# Designing a minibinder against a bacterial four-helix bundle

The target is a bacterial four-helix bundle protein, or possibly one domain of it.

Target sequence: MFRFKKFQVYKDSKEFVKFCENVISKTKINHNKDLTVQIRRAMLSVILNIAEGSGCDTDKEFSRFLEISLRSVYEIVAAFDFAYDINLISELSFKEIENKAEQICKQLNGFRRSLKNKNVQL

The starting design is a minibinder of 67 residues: MRKSPFSDEDLRELVNLAALLLGGTGNEADYRRAVSVIRRLARDEEEARRLIRQIERAFRFGRRAAQ

Folding the sequences together gives this model.
């Protein structure tokens, strides 16, 4: 029942962090080591908390790790917002990050909702 | 000293390896390299064990999802 949604969330999370890395590499963020470390630690947290949740015995624990991943996405957006505020990226680049983050947040929340409703078939 | 905080280059490599393993396109050599990076960079044994467990789960999940 949830296999397709599990796979899609993992694919989308991988693509999101790859997109974030591309923005870091192409912008002045790359010259700010403290900010790059902050963003990359959050990127790692997104990936690894999804992975850790997938190994849990219960859907409740899986959902909790997905929540941690979600909070890490918010941290990434906040860091790119700061990068925009101090002129390391353009408004266009920040809006691209924000739009993609919204998509991954929808996927994470939809998956968490599906775990709560695991007995519902469509 | 390898107990220093993660460098940004080592973090970039670890993110790439984690994404590769989670996506199902990573192999055993990628897994071993991720473990090697973690052991080089972790501040203490607790952090190393936690990150290695997470990388192992990413590897296992990626293999299952690819089937």
């Amino acid at each position: 029942m949830f296999r397709f949604k599990k796979f899609q969330v993992y694919k989308d999370s991988k693509e999101f962090v790859k997109f974030c890395e591309n923005v870091i590499s192409k912008t002045k963020i790359n010259h700010n080591k403290d900010l790059t470390v902050q963003i990359r630690r959050a990127m790692l947290s997104v990936i690894l908390n999804i992975a850790e949740g997938s190994g849990c015995d219960t859907d409740k624990e899986f959902s909790r790790f997905l929540e941690i991943s979600l909070r890490s996405v918010y941290e990434i957006v906040a860091a790119f917002d700061f990068a925009y505020d101090i002129n390391l990226i353009s408004e266009l680049s920040f809006k691209e990050i924000e739009n993609k983050a919204e998509q991954i947040c929808k996927q994470l929340n939809g998956f968490r909702r599906s775990l709560k409703n695991k007995n519902v078939q469509l | 000293m390898r107990k220093s905080p993660f460098s940004d280059e080592d973090l970039r490599e670890l993110v790439n390896l984690a994404a590769l393993l989670l996506g199902g396109t990573g192999n055993e050599a990628d897994y071993r390299r991720a473990v090697s990076v973690i052991r080089r960079l972790a501040r203490d044994e607790e952090e190393a064990r936690r990150l290695i467990r997470q990388i192992e789960r990413a590897f296992r999940f990626g293999r299952r999802a690819a089937q």

The site lies along the target's helices, where a hydrophobic strip including Leu44, Ile47 and Leu48 runs between Arg40 and Arg41 at one end and Glu52 at the other. Structures and outcomes alike are computed predictions, with nothing measured in a lab.

## L14I/R43S/R57H

Problem: In the binder, Leu14 rests on target Leu44, loop residue Arg43 lies near target Arg41, and Arg57 hydrogen-bonds to the backbone of target Glu52. What does L14I/R43S/R57H do?

Solution: The modelled interaction gets far weaker, so the start is kept. No reliable pose emerges to show which change is responsible.

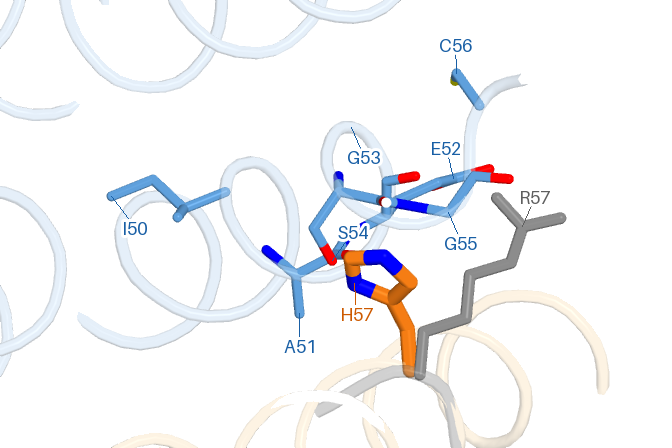
R57H on the earlier pose, with the old side chain gray, the new one orange, and target residues including Glu52 blue. Each close-up shows one of several predicted models, with close polar atoms joined by dashes; some don't hold up in repeat predictions, and the text doesn't count them.

## R12M/L22K/F61Y

Problem: Binder Arg12 touches target Glu21 and Arg40. Binder Leu22 sits against target Tyr10, Ile47 and Ala51, and binder Phe61 against target Tyr10 and Ser54. How does R12M/L22K/F61Y fare?

Solution: It is predicted to bind much worse and is dropped. Its placement is uncertain, but putting a charged lysine into a hydrophobic patch is plausibly costly.

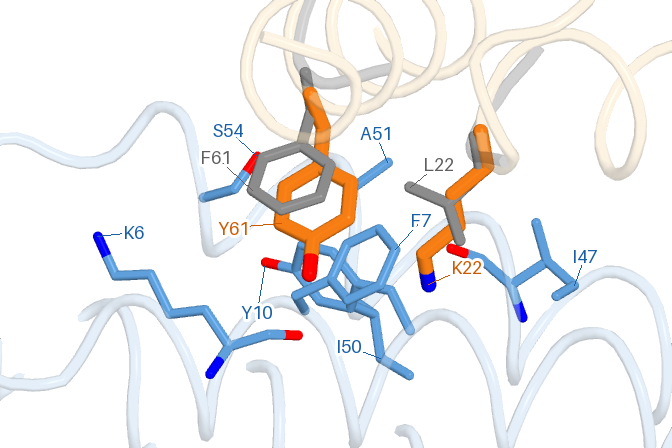
L22K/F61Y on the earlier pose, near target Tyr10, Ile47 and Ser54.

## R12V/L14K/L51V

Problem: Binder Arg12 and Leu14, on helix 1, meet target Glu21, Arg40 and Leu44, while binder Leu51, on helix 3, grazes target Leu48. What follows from R12V/L14K/L51V?

Solution: These changes are predicted to diminish binding and are discarded. The new contacts are unresolved, though lysine probably makes a poor neighbor for target Leu44.

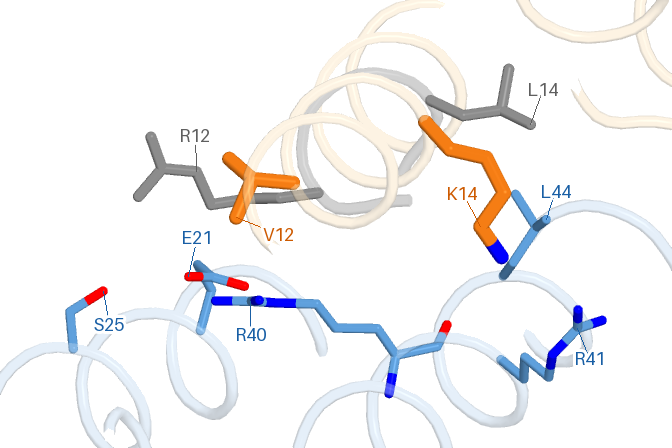
R12V/L14K on the earlier pose, near target Glu21, Arg40 and Leu44.

## L14I/R57K/F61I

Problem: L14I/R57K/F61I alters the binder side chains facing target Leu44, Glu52, Tyr10 and Ser54. How does the design respond?

Solution: It is predicted to bind far more weakly, with no dependable pose, and the start stays. Charge and hydrophobic character are preserved, so side-chain shape may matter.

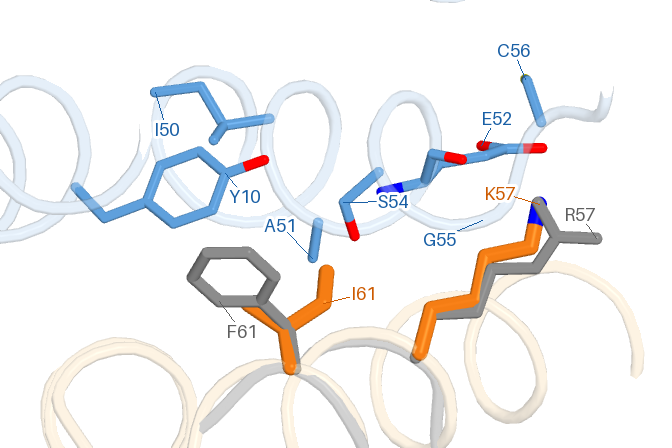
R57K/F61I on the earlier pose, beside target Tyr10, Glu52 and Ser54.

## L14S/L51I/A65Y

Problem: Binder Leu14 contacts target Leu44, binder Leu51 brushes target Leu48, and binder Ala65 lies against target Phe7. What is the effect of L14S/L51I/A65Y?

Solution: The set is predicted to impair binding severely and is rejected. No trustworthy pose remains, but a small, polar serine would presumably cover target Leu44 poorly.

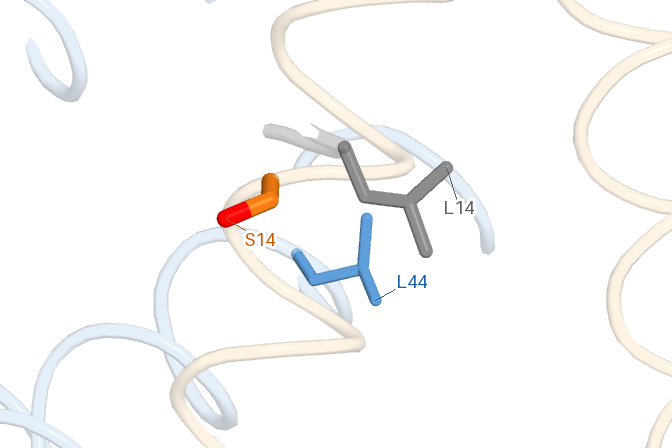
L14S on the earlier pose, beside target Leu44.

## D8V/L11I/R12T

Problem: On binder helix 1, Asp8 hydrogen-bonds with target Thr36 and Arg40, Leu11 touches target Val37, Arg40 and Arg41, and Arg12 reaches target Glu21. What happens with D8V/L11I/R12T?

Solution: The modelled interaction becomes much weaker, and the start again stands. The pose is uncertain. All three new residues branch at the beta carbon, which may unsettle the helix.

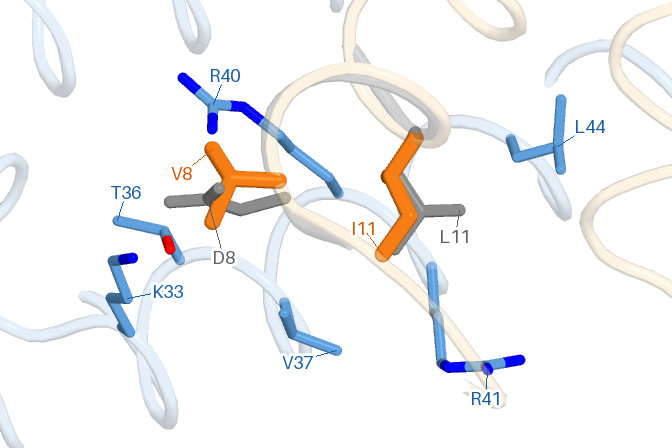
D8V/L11I on the earlier pose, near target Thr36, Val37 and Arg40.

## L41V

Problem: Binder Leu41, on helix 2, has no lasting contact with the target. What does L41V do?

Solution: It is predicted to improve binding and is carried forward. Binder Val41 makes a backbone hydrogen bond to target Arg41, which binder Arg43 now also leans on, while binder Asp8 loses its bond to target Thr36. The smaller side chain probably acts indirectly, by shifting the nearby backbone.

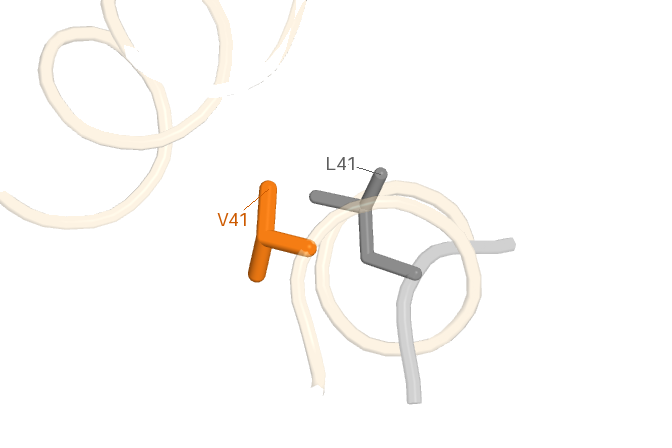
L41V, with no target residue near enough to be drawn.

## R43K/E47Q/R57F

Problem: Binder Arg43 touches target Arg41. Salt bridges join binder Glu47 to target Arg41 and binder Arg57 to target Glu52. How does R43K/E47Q/R57F compare with the best design so far?

Solution: It is predicted to bind far worse and is set aside. No clear pose results, but neither glutamine nor phenylalanine can form a salt bridge, which may contribute.

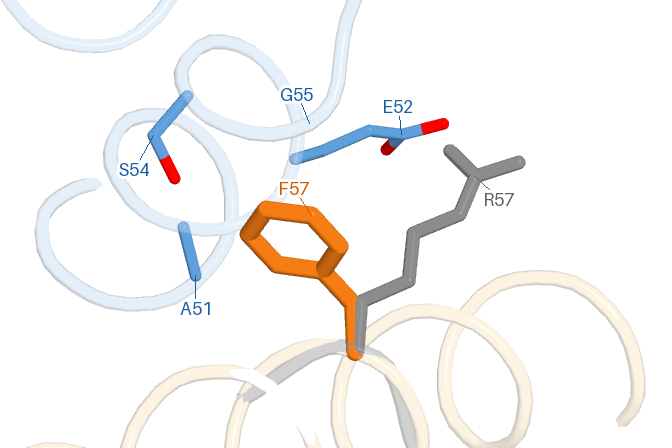
R57F on the earlier pose, near target Ala51 and Glu52.

## S4G/R43E/F61Y

Problem: Binder Ser4 skims target Lys33, binder Arg43 adjoins target Arg41, and binder Phe61 rests on target Ser54. What comes of S4G/R43E/F61Y?

Solution: Predicted binding is essentially unchanged, and the changes are not kept. Binder Gly4 has no stable contact, Glu43 only grazes target Arg41, and binder Tyr61 meets target Lys6 and Ser54. Relief of charge repulsion may be offset by lost packing.

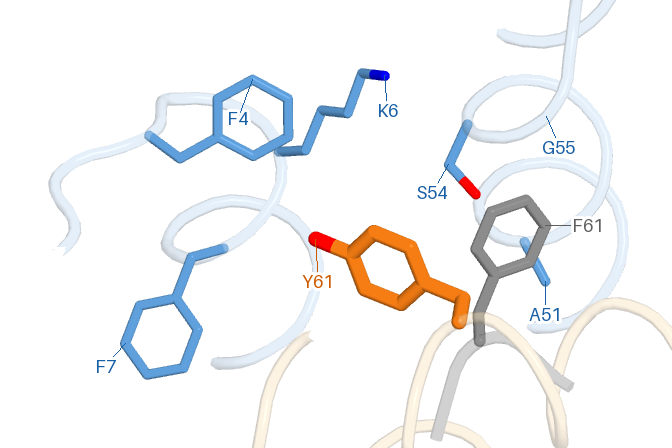
F61Y near target Lys6, Phe7 and Ser54.

## S7D/L11Y/F61V

Problem: Binder Ser7 lightly touches target Val37, binder Leu11 lies among target Val37, Arg40 and Arg41, and binder Phe61 meets target Ser54. What does S7D/L11Y/F61V do?

Solution: The design is predicted to bind much more tightly and becomes the best design so far. Binder Tyr11 keeps leucine's contacts and adds a hydrogen bond to target Arg41. Binder Val61 touches target Tyr10 and Ser54, while binder Asp7 stays peripheral. Elsewhere, binder Val15 gains contact with target Arg40, and binder Ala18 and Leu22 with target Ile47, although binder Val41 and Arg43 lose their bond and packing with target Arg41.

Tyrosine plausibly suits the arginines, offering a ring to lie against and a hydroxyl to bond with, but its contribution is not isolated.

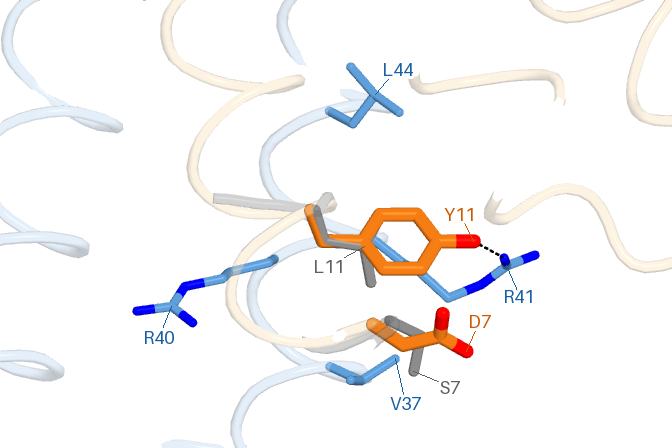
S7D/L11Y near target Val37, Arg40 and Arg41.

## D8S

Problem: Binder Asp8 now touches target Thr36, forms a salt bridge with target Lys33 and shares a backbone hydrogen bond with target Arg40. How does D8S fare?

Solution: This change alone is predicted to diminish binding sharply, so aspartate stays. The pose becomes unreliable, probably because a short, neutral serine cannot replace a carboxylate beside these positive residues.

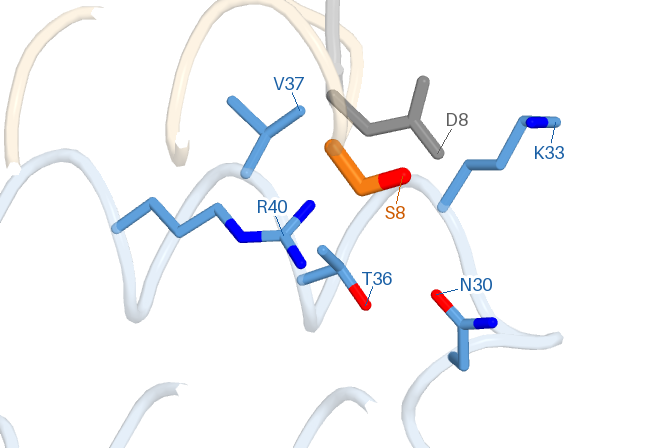
D8S on the earlier pose, near target Lys33, Thr36 and Arg40.

## E9I/R43P/Q67N

Problem: Binder Glu9 brushes target Arg40, binder Arg43 sits near target Arg41, and the binder's terminal Gln67 has no regular partner. What follows from E9I/R43P/Q67N?

Solution: The modelled interaction gets much weaker, and the changes are dropped. Binder Ile9 still brushes target Arg40, while binder Pro43 and Asn67 make no lasting contact. Target Arg41 loses its hydrogen bond with binder Tyr11 and its salt bridge with binder Glu47, perhaps because proline reshapes the loop.

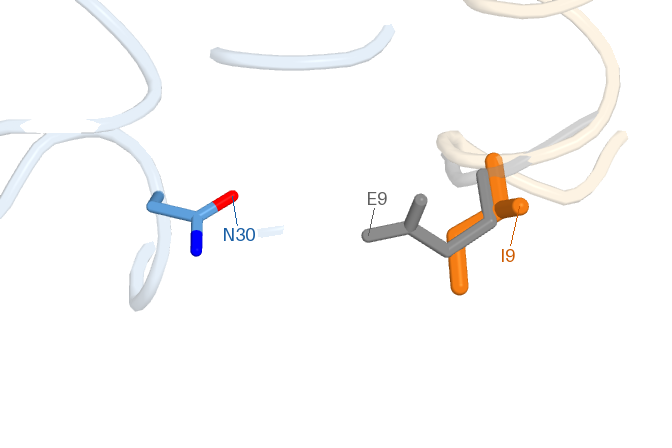
E9I near target Asn30.

## P5F/R57A/R64E

Problem: Binder Pro5 and Arg64 lack steady partners on the target, and binder Arg57 now only skims target Ala51 and Glu52. What happens with P5F/R57A/R64E?

Solution: The combination is predicted to boost binding, and all three changes are kept. The new residues add no contacts themselves. However, binder Tyr11 reaches target Leu44, and binder Gln54 gains a hydrogen bond to target Asn49 and packing against target Glu52. The helices may settle more snugly, though which change allows this is unclear.

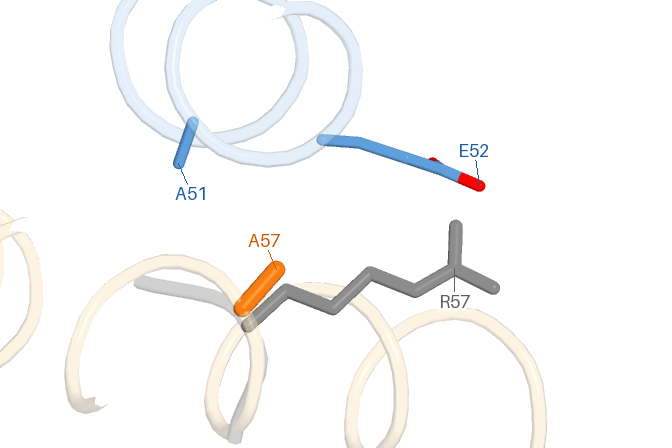
R57A beside target Ala51 and Glu52.

## D8F/Y11F/Q54L

Problem: Binder Asp8 pairs with target Lys33, binder Tyr11 hydrogen-bonds to target Arg41, and binder Gln54 to target Asn49 and Glu52. What is the effect of D8F/Y11F/Q54L?

Solution: Predicted to bind far worse, this design is discarded. It has no convincing pose, likely because the nonpolar replacements cannot make those polar links.

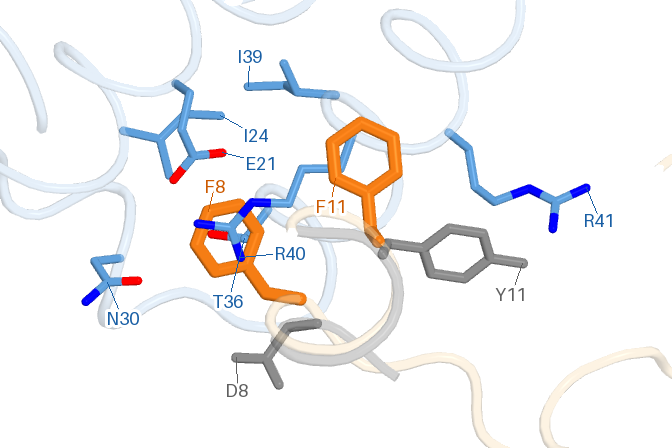
D8F/Y11F on the earlier pose, near target Thr36, Arg40 and Arg41.

## Y11F/R12K/Q54V

Problem: Binder Tyr11 and Gln54 hold those same hydrogen bonds, and binder Arg12 forms a salt bridge with target Glu21. How does Y11F/R12K/Q54V compare?

Solution: It is predicted to impair binding greatly and is not adopted. Its contacts are uncertain. Lysine preserves the charge, so suspicion falls on the missing hydroxyl and amide, whose effects cannot be separated.

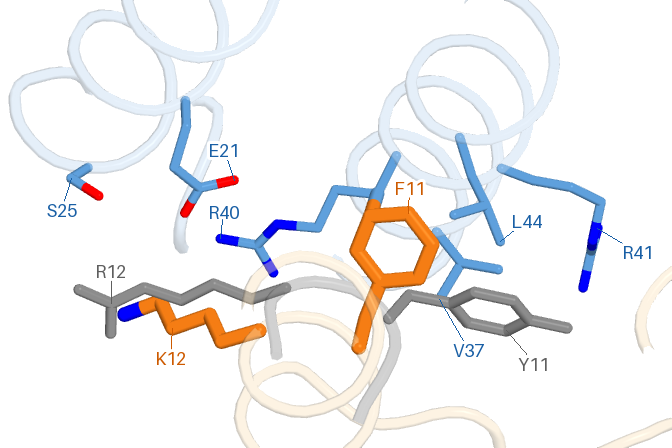
Y11F/R12K near target Glu21, Arg40 and Arg41.

## I55N/A57F/E64S

Problem: On binder helix 3, Ile55 rests on target Leu48, Ala57 grazes target Ala51 and Glu52, and Glu64 has no stable partner. What does I55N/A57F/E64S do?

Solution: The modelled interaction is far weaker, leaving the best design so far in place. No pose is dependable, but asparagine may spoil a hydrophobic contact, and phenylalanine may crowd the interface.

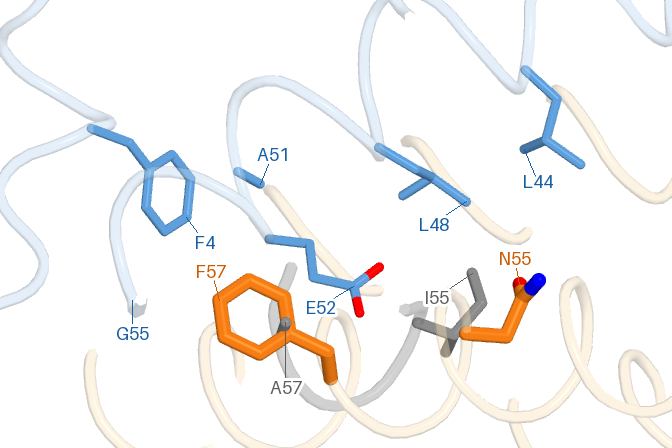
I55N/A57F near target Leu48, Ala51 and Glu52.

## L41V/S7D/L11Y/F61V/P5F/R57A/R64E

The best design overall carries these changes and is predicted to bind far better than the start.

Final sequence: MRKSFFDDEDYRELVNLAALLLGGTGNEADYRRAVSVIRRVARDEEEARRLIRQIEAAFRVGREAAQ

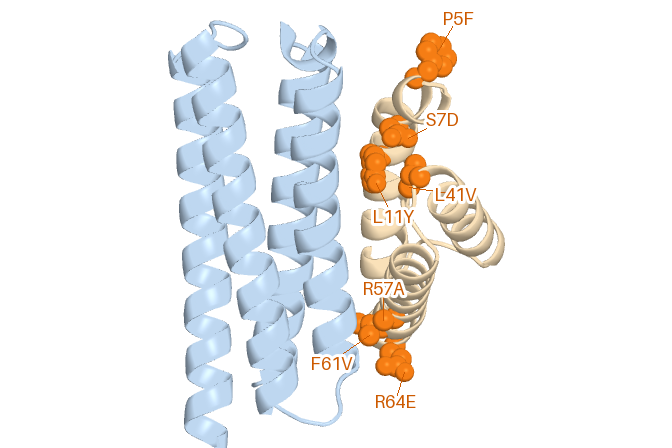
The final complex, with the target pale blue, the binder pale orange, and side chains that differ from the start as orange spheres.

The predictions favor a hydrophobic center flanked by polar partners. Binder Leu14, Val15, Ala18, Leu22 and Ile55 cover the strip around target Leu44, Ile47 and Leu48, while binder Val61 and Ala65 meet target Tyr10 and Phe7. At one end, they favor binder Asp8 for target Lys33, binder Arg12 for target Glu21, and binder Tyr11 and Glu47 for target Arg41. At the other, binder Gln54 bonds to target Asn49 and Glu52, binder Arg53 pairs with that glutamate, and alanine suffices at binder position 57.

The clearest thing to avoid is losing binder Asp8. Less certainly, since these changes come in groups, the predictions disfavor polar residues at binder positions 14, 22 and 55, proline at 43, phenylalanine at 57, and removal of the hydrogen-bonding groups at 11 and 54.